The target is an immunity protein 35 domain-containing protein from Chitinophagaceae: MLNFEQAKVIALSKLKEIENEAKIRLAFFENDTLSFDYGWVFFYQSEEFVKTGDTQNMIGGNAPILIDKYDGNIYLTGTRKDIKEYVKIYSEFKKTWLS

Our starting binder is a nanobody, numbered sequentially along its chain: QVQLQESGGGLVQPGGSLRLSCAASGTTVSKNDMGWYRQAPGKERELVASISSDGVLLYAESVEGRFTISRDNVKNTLYLQMNSLKPEDTAMYYCRDVTKDSWGQGTQVTVSS

The predicted pose of the binder on its target:
């Protein structure tokens, strides 16, 4: 089972991959990281938007990064629902599998 | 009584495609949270893709862009379209009705040159 620092390393590695593909510097909203029973959700945006709040630097398609604390797998949420709904859905898929 | 029957697995070359089917009885696929899981030899079972009763999709990052989960309400069947298959996708694939906590017996997918 991962601790938070191990999960953050995985999430940063994924973020760097997204940076390289998009050719835009990205950063996490570190104060917004969501913790739940089965892992963490990391939120990100362009680095400039994170630093300044200038909406001209906002990017789309920035689905949050979900890291499972038990296996370290990465799941990409959609943007169709509030993140709390995605966390609830993932928890339902995970809950009975872990007994 | 819930019964889930997977089919469509097999041997395929890297880069190939397969479509897995999960025919359901005793449950309604369109009204439940449904998922595809896989287990490779020596590894723990993992969620591959899911569709909630409300149609919300989740994918493992390792398959995103290559796999598509879907369902057919008339046939009461869950699907997994698997494109651009890699040797790492080799596993037993299981259909699960999460709402009913019911599993299929699995279908083997082997990706080998």
């Amino acid at each position: 089972m991962l601790n938070f620092e191990q999960a953050k390393v995985i999430a940063l590695s994924k973020l760097k991959e997204i940076e390289n593909e998009a050719k835009i510097r990205l950063a996490f909203f570190e104060n917004d990281t969501l913790s739940f029973d089965y892992g963490w959700v990391f939120f990100y945006q362009s680095e400039e938007f994170v630093k300044t709040g200038d909406t001209q630097n906002m990017i789309g398609g920035n689905a949050p990064i979900l890291i499972d604390k038990y296996d370290g797998n990465i799941y990409l949420t959609g943007t169709r629902k509030d993140i709390k709904e995605y966390v609830k859905i993932y928890s339902e898929f995970k809950k009975t599998w872990l007994s | 009584q819930v019964q889930l029957q997977e089919s469509g697995g097999g041997l395929v070359q890297p880069g190939g495609s397969l479509r897995l089917s999960c025919a359901a009885s005793g449950t309604t696929v369109s009204k439940n949270d449904m998922g595809w899981y896989r287990q490779a030899p020596g590894k723990e079972r993992e969620l591959v893709a899911s569709i909630s009763s409300d149609g919300v999709l989740l994918y493992a990052e390792s398959v995103e862009g290559r796999f598509t989960i879907s369902r057919d309400n008339v046939k009461n069947t869950l699907y997994l379209q698997m494109n651009s298959l890699k040797p790492e996708d080799t596993a037993m694939y299981y259909c699960r009705d999460v709402t009913k906590d019911s599993w299929g017996q699995g279908t083997q997918v082997t990706v080998s040159s």

The site on the target combines a helical face, carrying Y86, I89, Y90, F93 and W97, with a strand running from I74 to L76 and the loop that follows. The nanobody meets it with all three CDRs and a good deal of framework, including L47 against target Y75 and E61 in a salt bridge with target K14.

The structures and outcomes we will discuss come from computation, not from experiment. We compare each mutant with the parent, meaning the best design up to that point.

## Mutant 1

We begin with G35M+V98M, which the calculation disfavors. In CDR1, methionine at 35 packs against target F93, which glycine only grazed. In CDR3, however, M98 gives up valine's packing on target E92 and F93, and binder Y37 loses its hydrogen bond to the F93 backbone. The losses may outweigh the gain.

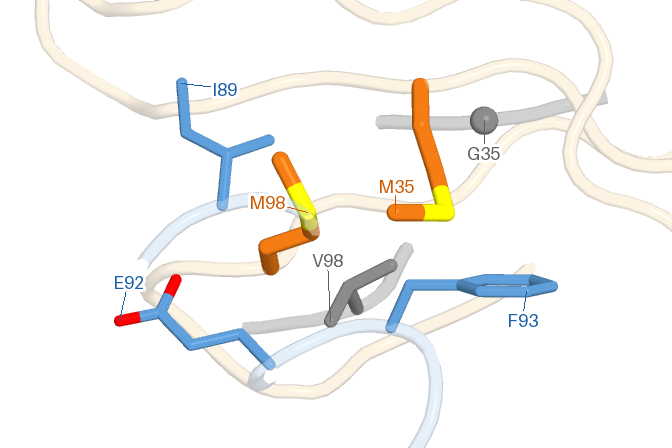
G35M+V98M beside target I89, E92 and F93, with old side chains in gray, new ones in orange and target residues in blue. Here and below, any dashes link polar atoms that lie close in one sampled model; only those that persist from model to model count as bonds in the text.

## Mutant 2

L58I+Y59H, in CDR2, is favored by the calculation and becomes the parent. Leucine at 58 packed only on target Y90, whereas isoleucine also reaches Y75, T77, Y86 and I89. Its branch near the backbone may suit this largely aromatic patch. H59 adds packing and a backbone-to-backbone hydrogen bond with target L76, so either replacement could be contributing.

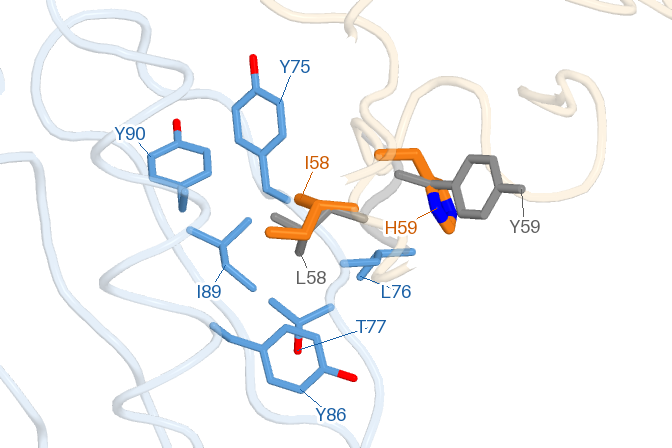
L58I+Y59H with target Y75, L76, T77, Y86, I89 and Y90.

## Mutant 3

The calculation disfavors L57T+R96F. Position 57 in CDR2 only skims the target with either residue. In CDR3, R96 hydrogen-bonded to the backbone of target F93 and lay against W97. Phenylalanine packs on target F93 and T96 but cannot donate that bond, a plausible cost.

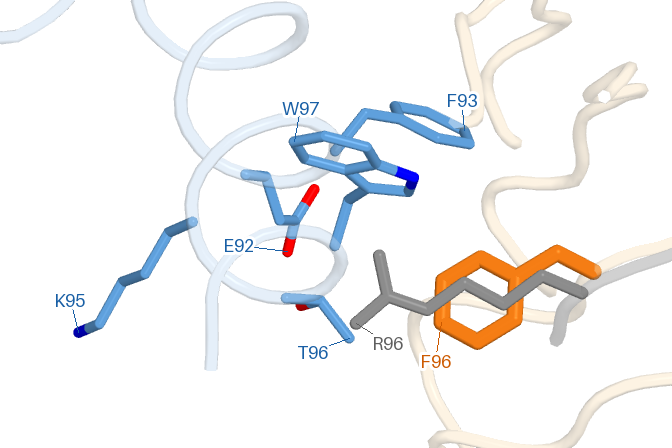
R96F near target E92, F93, T96 and W97.

## Mutant 4

L57F+V98G is also disfavored. The ring at 57 finds no firm contact, while glycine at 98 removes the side chain that rested on target E92 and F93. As in the first mutant, we may be paying for lost valine packing.

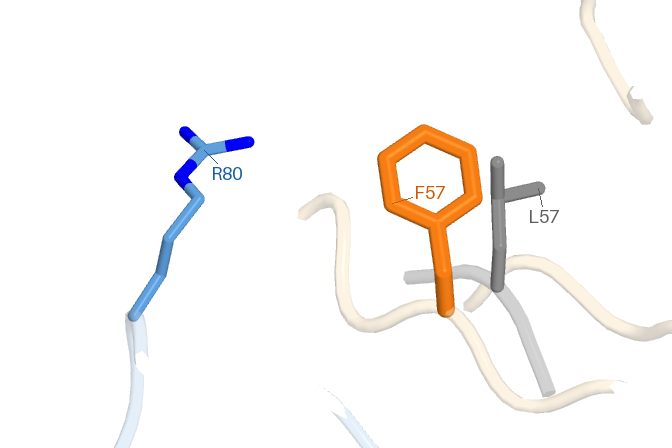
L57F shown with target R80.

## Mutant 5

For S52F+L57Y, the calculation is strongly unfavorable. In CDR2, serine at 52 sat against target I89, and phenylalanine extends to Y86 as well; Y57 stays peripheral. Binder D54 even gains a salt bridge with target K81. These contacts do not explain the result.

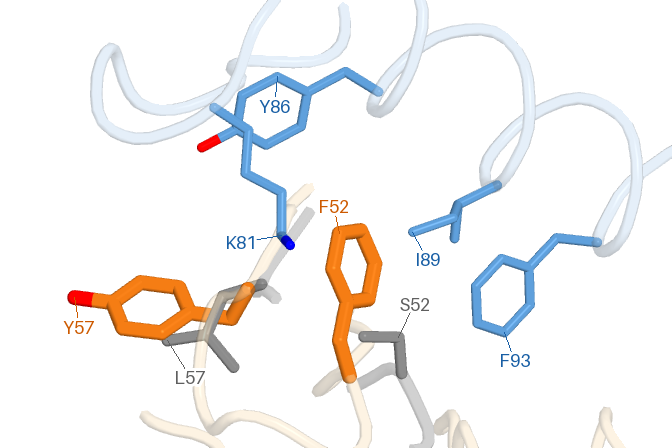
S52F+L57Y with target K81, Y86, I89 and F93.

## Mutant 6

V56G+I58L comes out disfavored. Valine at 56, in CDR2, packed against target K81, Y86 and I89, and glycine keeps only faint contact. Leucine at 58 also lets go of target Y86 and I89. Both replacements thus withdraw from the same hydrophobic surface, which new polar bonds nearby apparently cannot offset.

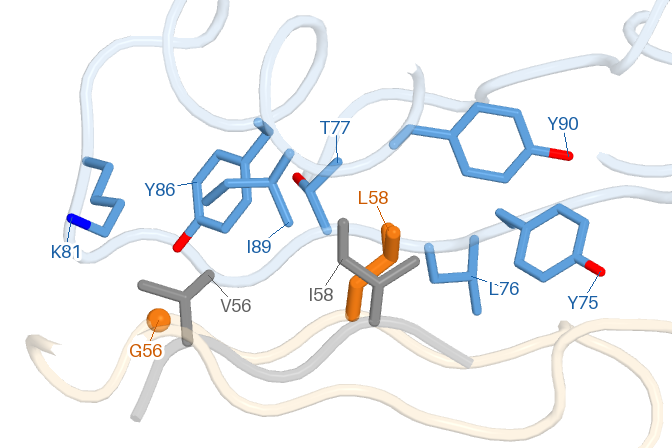
V56G+I58L with target Y75, K81, Y86, I89 and Y90.

## Mutant 7

D33W+V56R is heavily disfavored by the calculation. In the parent, D33 of CDR1 lies against target F93, and V56 against K81, Y86 and I89. The mutant has no reliable modelled arrangement, so we can only suspect excess bulk, or repulsion between arginine and target K81.

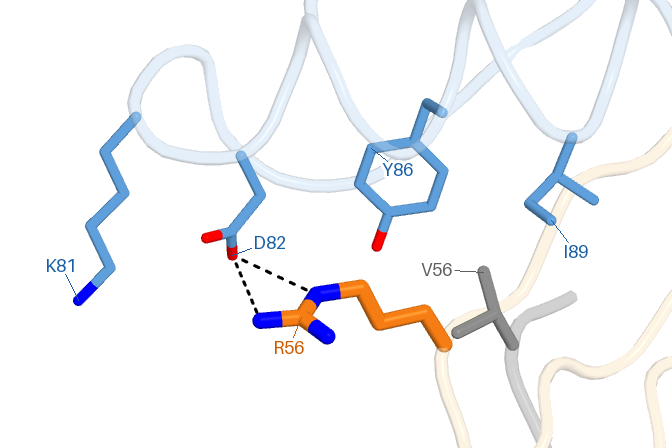
V56R beside target K81, D82, Y86 and I89.

## Mutant 8

The calculation favors the single replacement S50T, and we carry it forward. Both residues at this CDR2 position pack on target F93. Threonine keeps the hydroxyl and adds a methyl group, which may fit more snugly beside the ring. Binder R96 also picks up a hydrogen bond to target T96.

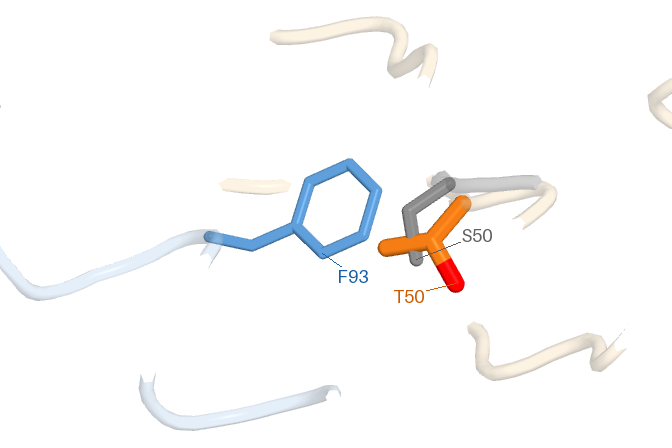
S50T next to target F93.

## Mutant 9

I58K is strongly disfavored. Isoleucine was nestled among target Y75, Y86, I89 and Y90, and with lysine the complex can no longer be modelled with confidence. The likely reason is the cost of burying a charge in a hydrophobic patch.

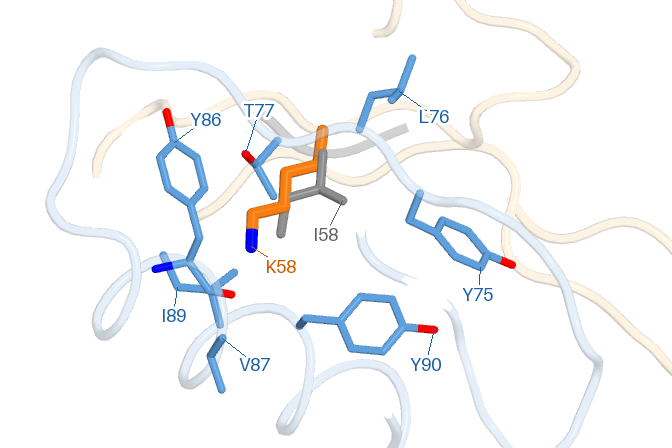
I58K, laid onto the parent's pose, among target Y75, Y86, I89 and Y90.

## Mutant 10

With L57P+R96K, the calculation again disfavors the mutant by a wide margin. Lysine hydrogen-bonds to target T96 but loses arginine's bond to the F93 backbone. Proline hardly meets the target, yet it may constrain CDR2, since neighboring I58 slips off target Y75. We cannot separate these effects.

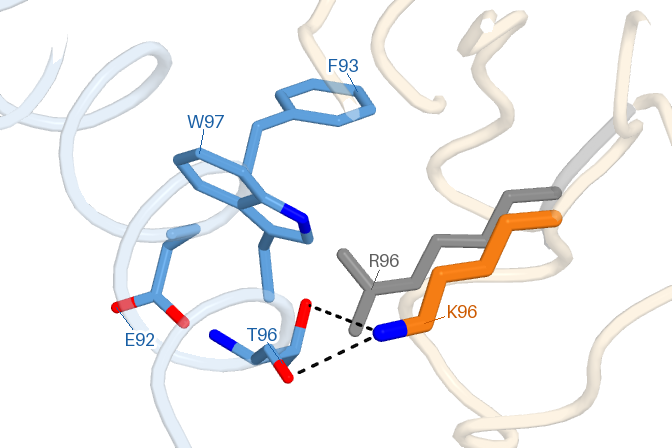
R96K with target E92, F93, T96 and W97.

## Mutant 11

G35Y+V56A is favored, giving us a new parent. Where glycine offered almost nothing, tyrosine packs against target F93 and W97, an aromatic partner for an aromatic surface. Alanine at 56 keeps target Y86 but releases K81 and I89. Binder R45 gains a hydrogen bond to the target W97 backbone, while binder Y37 and E46 lose theirs to target F93 and N73. The new ring is an appealing explanation, but neither replacement is tested alone.

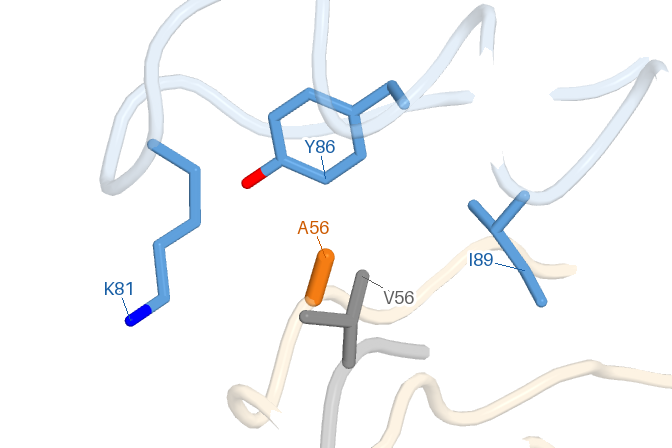
V56A with target K81, Y86 and I89.

## Mutant 12

S52I+L57I is disfavored by the calculation. Isoleucine at 52 meets target I89, just as serine did, and 57 remains at the margin. Meanwhile binder I58 loses target Y75, and binder D54 trades its backbone hydrogen bond to target K81 for a salt bridge. The added bulk may unsettle CDR2.

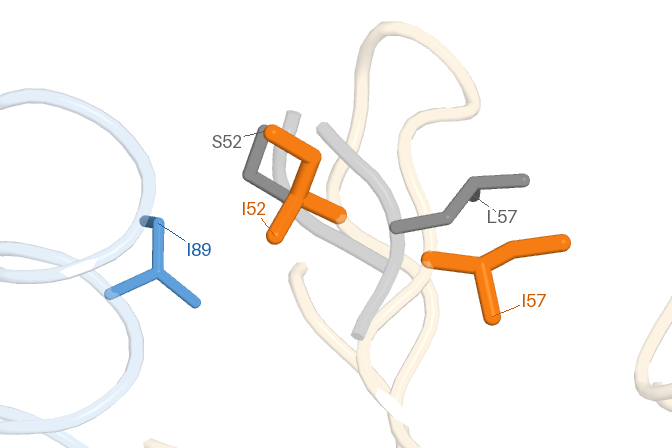
S52I+L57I near target I89.

## Mutant 13

The calculation sharply disfavors D54N. Aspartate at this CDR2 position sits near the like charge of target E85. Asparagine removes that pairing, hydrogen-bonds to E85 and retains the backbone bond to target K81. This looks like better chemistry, and the contacts leave the outcome unexplained.

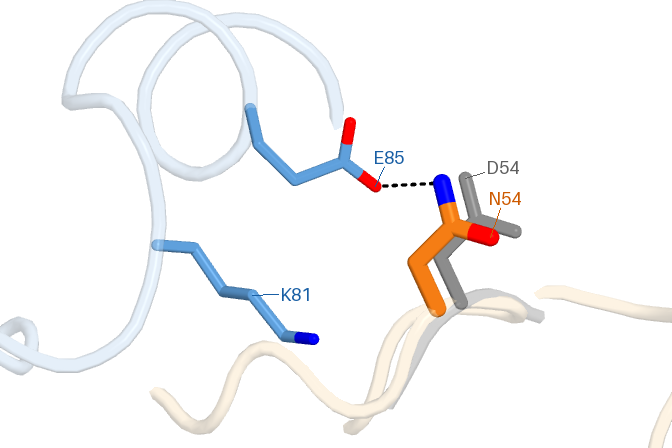
D54N with target K81 and E85.

## Mutant 14

S52L+I58L is strongly disfavored too. Leucine at 52 adds target K81 to serine's contact with I89, but leucine at 58 loses target Y90. The backbone hydrogen bond of binder D54 moves from target K81 to R80, suggesting a shifted loop.

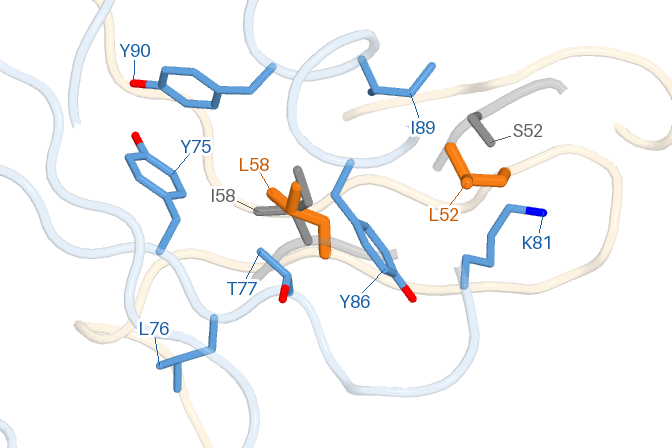
S52L+I58L with target Y75, K81, Y86, I89 and Y90.

## Mutant 15

I58L by itself is disfavored. Leucine holds target Y75 and Y90 but loses isoleucine's contacts with T77 and Y86. Because the two residues are isomers, we can infer that shape matters here as well as hydrophobicity.

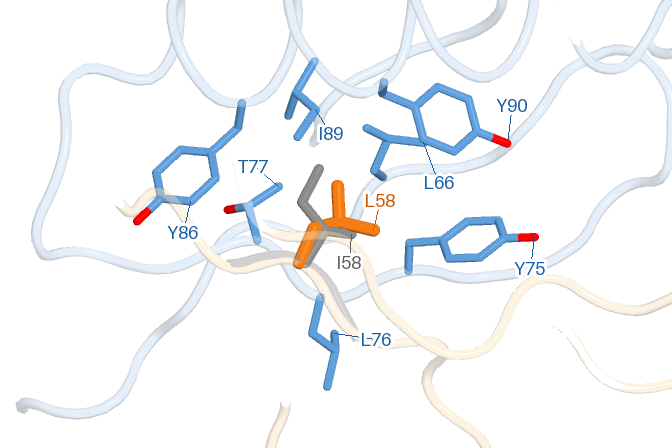
I58L among target Y75, T77, Y86 and Y90.

## Mutant 16

A56P+I58F is disfavored by the calculation, and markedly so. Phenylalanine keeps isoleucine's partners and adds target I89. Proline exchanges alanine's packing on target Y86 for a backbone hydrogen bond to R80, and binder S52 comes away from target I89. A rigid residue and a larger ring may together distort CDR2.

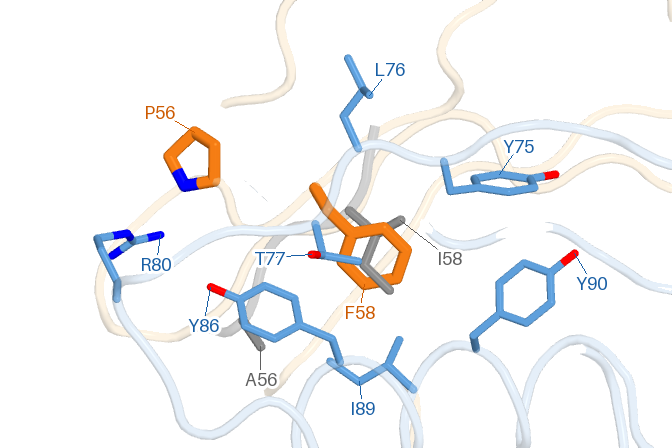
A56P+I58F with target Y75, R80, Y86, I89 and Y90.

## What this target wants

The best design is mutant 11, carrying G35Y+S50T+V56A+L58I+Y59H. The calculation strongly favors it over the start and models its interface confidently.

Its sequence is: QVQLQESGGGLVQPGGSLRLSCAASGTTVSKNDMYWYRQAPGKERELVATISSDGALIHAESVEGRFTISRDNVKNTLYLQMNSLKPEDTAMYYCRDVTKDSWGQGTQVTVSS

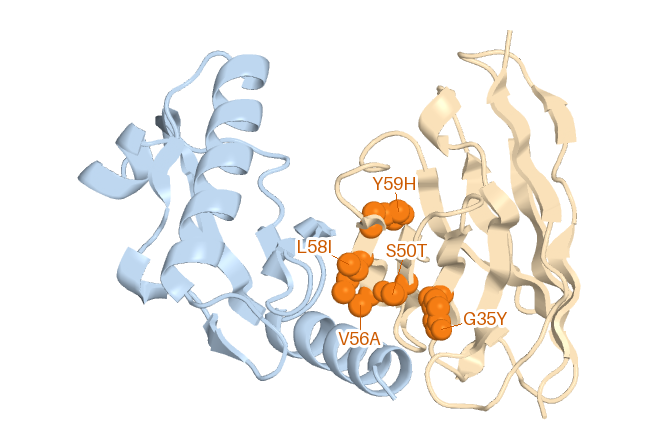
The whole final complex, with the target in pale blue, the binder in pale orange and side chains that differ from the start as orange spheres.

The predictions favor close hydrophobic packing along the target's helical face. The clearest case is binder position 58, where isoleucine fits against target Y75, T77, Y86 and Y90 and is preferred to both leucine and lysine. Threonine is preferred to serine at binder 50, which ends up against target I89. Tyrosine at 35, covering target F93 and W97, and alanine at 56, on target Y86, are favored as a pair.

Around this core, binder H59 and E61 make backbone hydrogen bonds to the target strand, and E61 pairs with target K14. The framework residues Y37 and R45 cover target W97, L47 covers Y75 and F93, and V98 in CDR3 rests on target E92 and F93.

The predictions argue for keeping aspartate at binder 54 and avoiding lysine at 58. More tentatively, since these replacements come only in pairs, they discourage larger residues at 52, proline at 56 or 57, glycine or arginine at 56, tryptophan at 33, and giving up R96 or V98. Extra contacts alone are no guarantee of better predicted binding.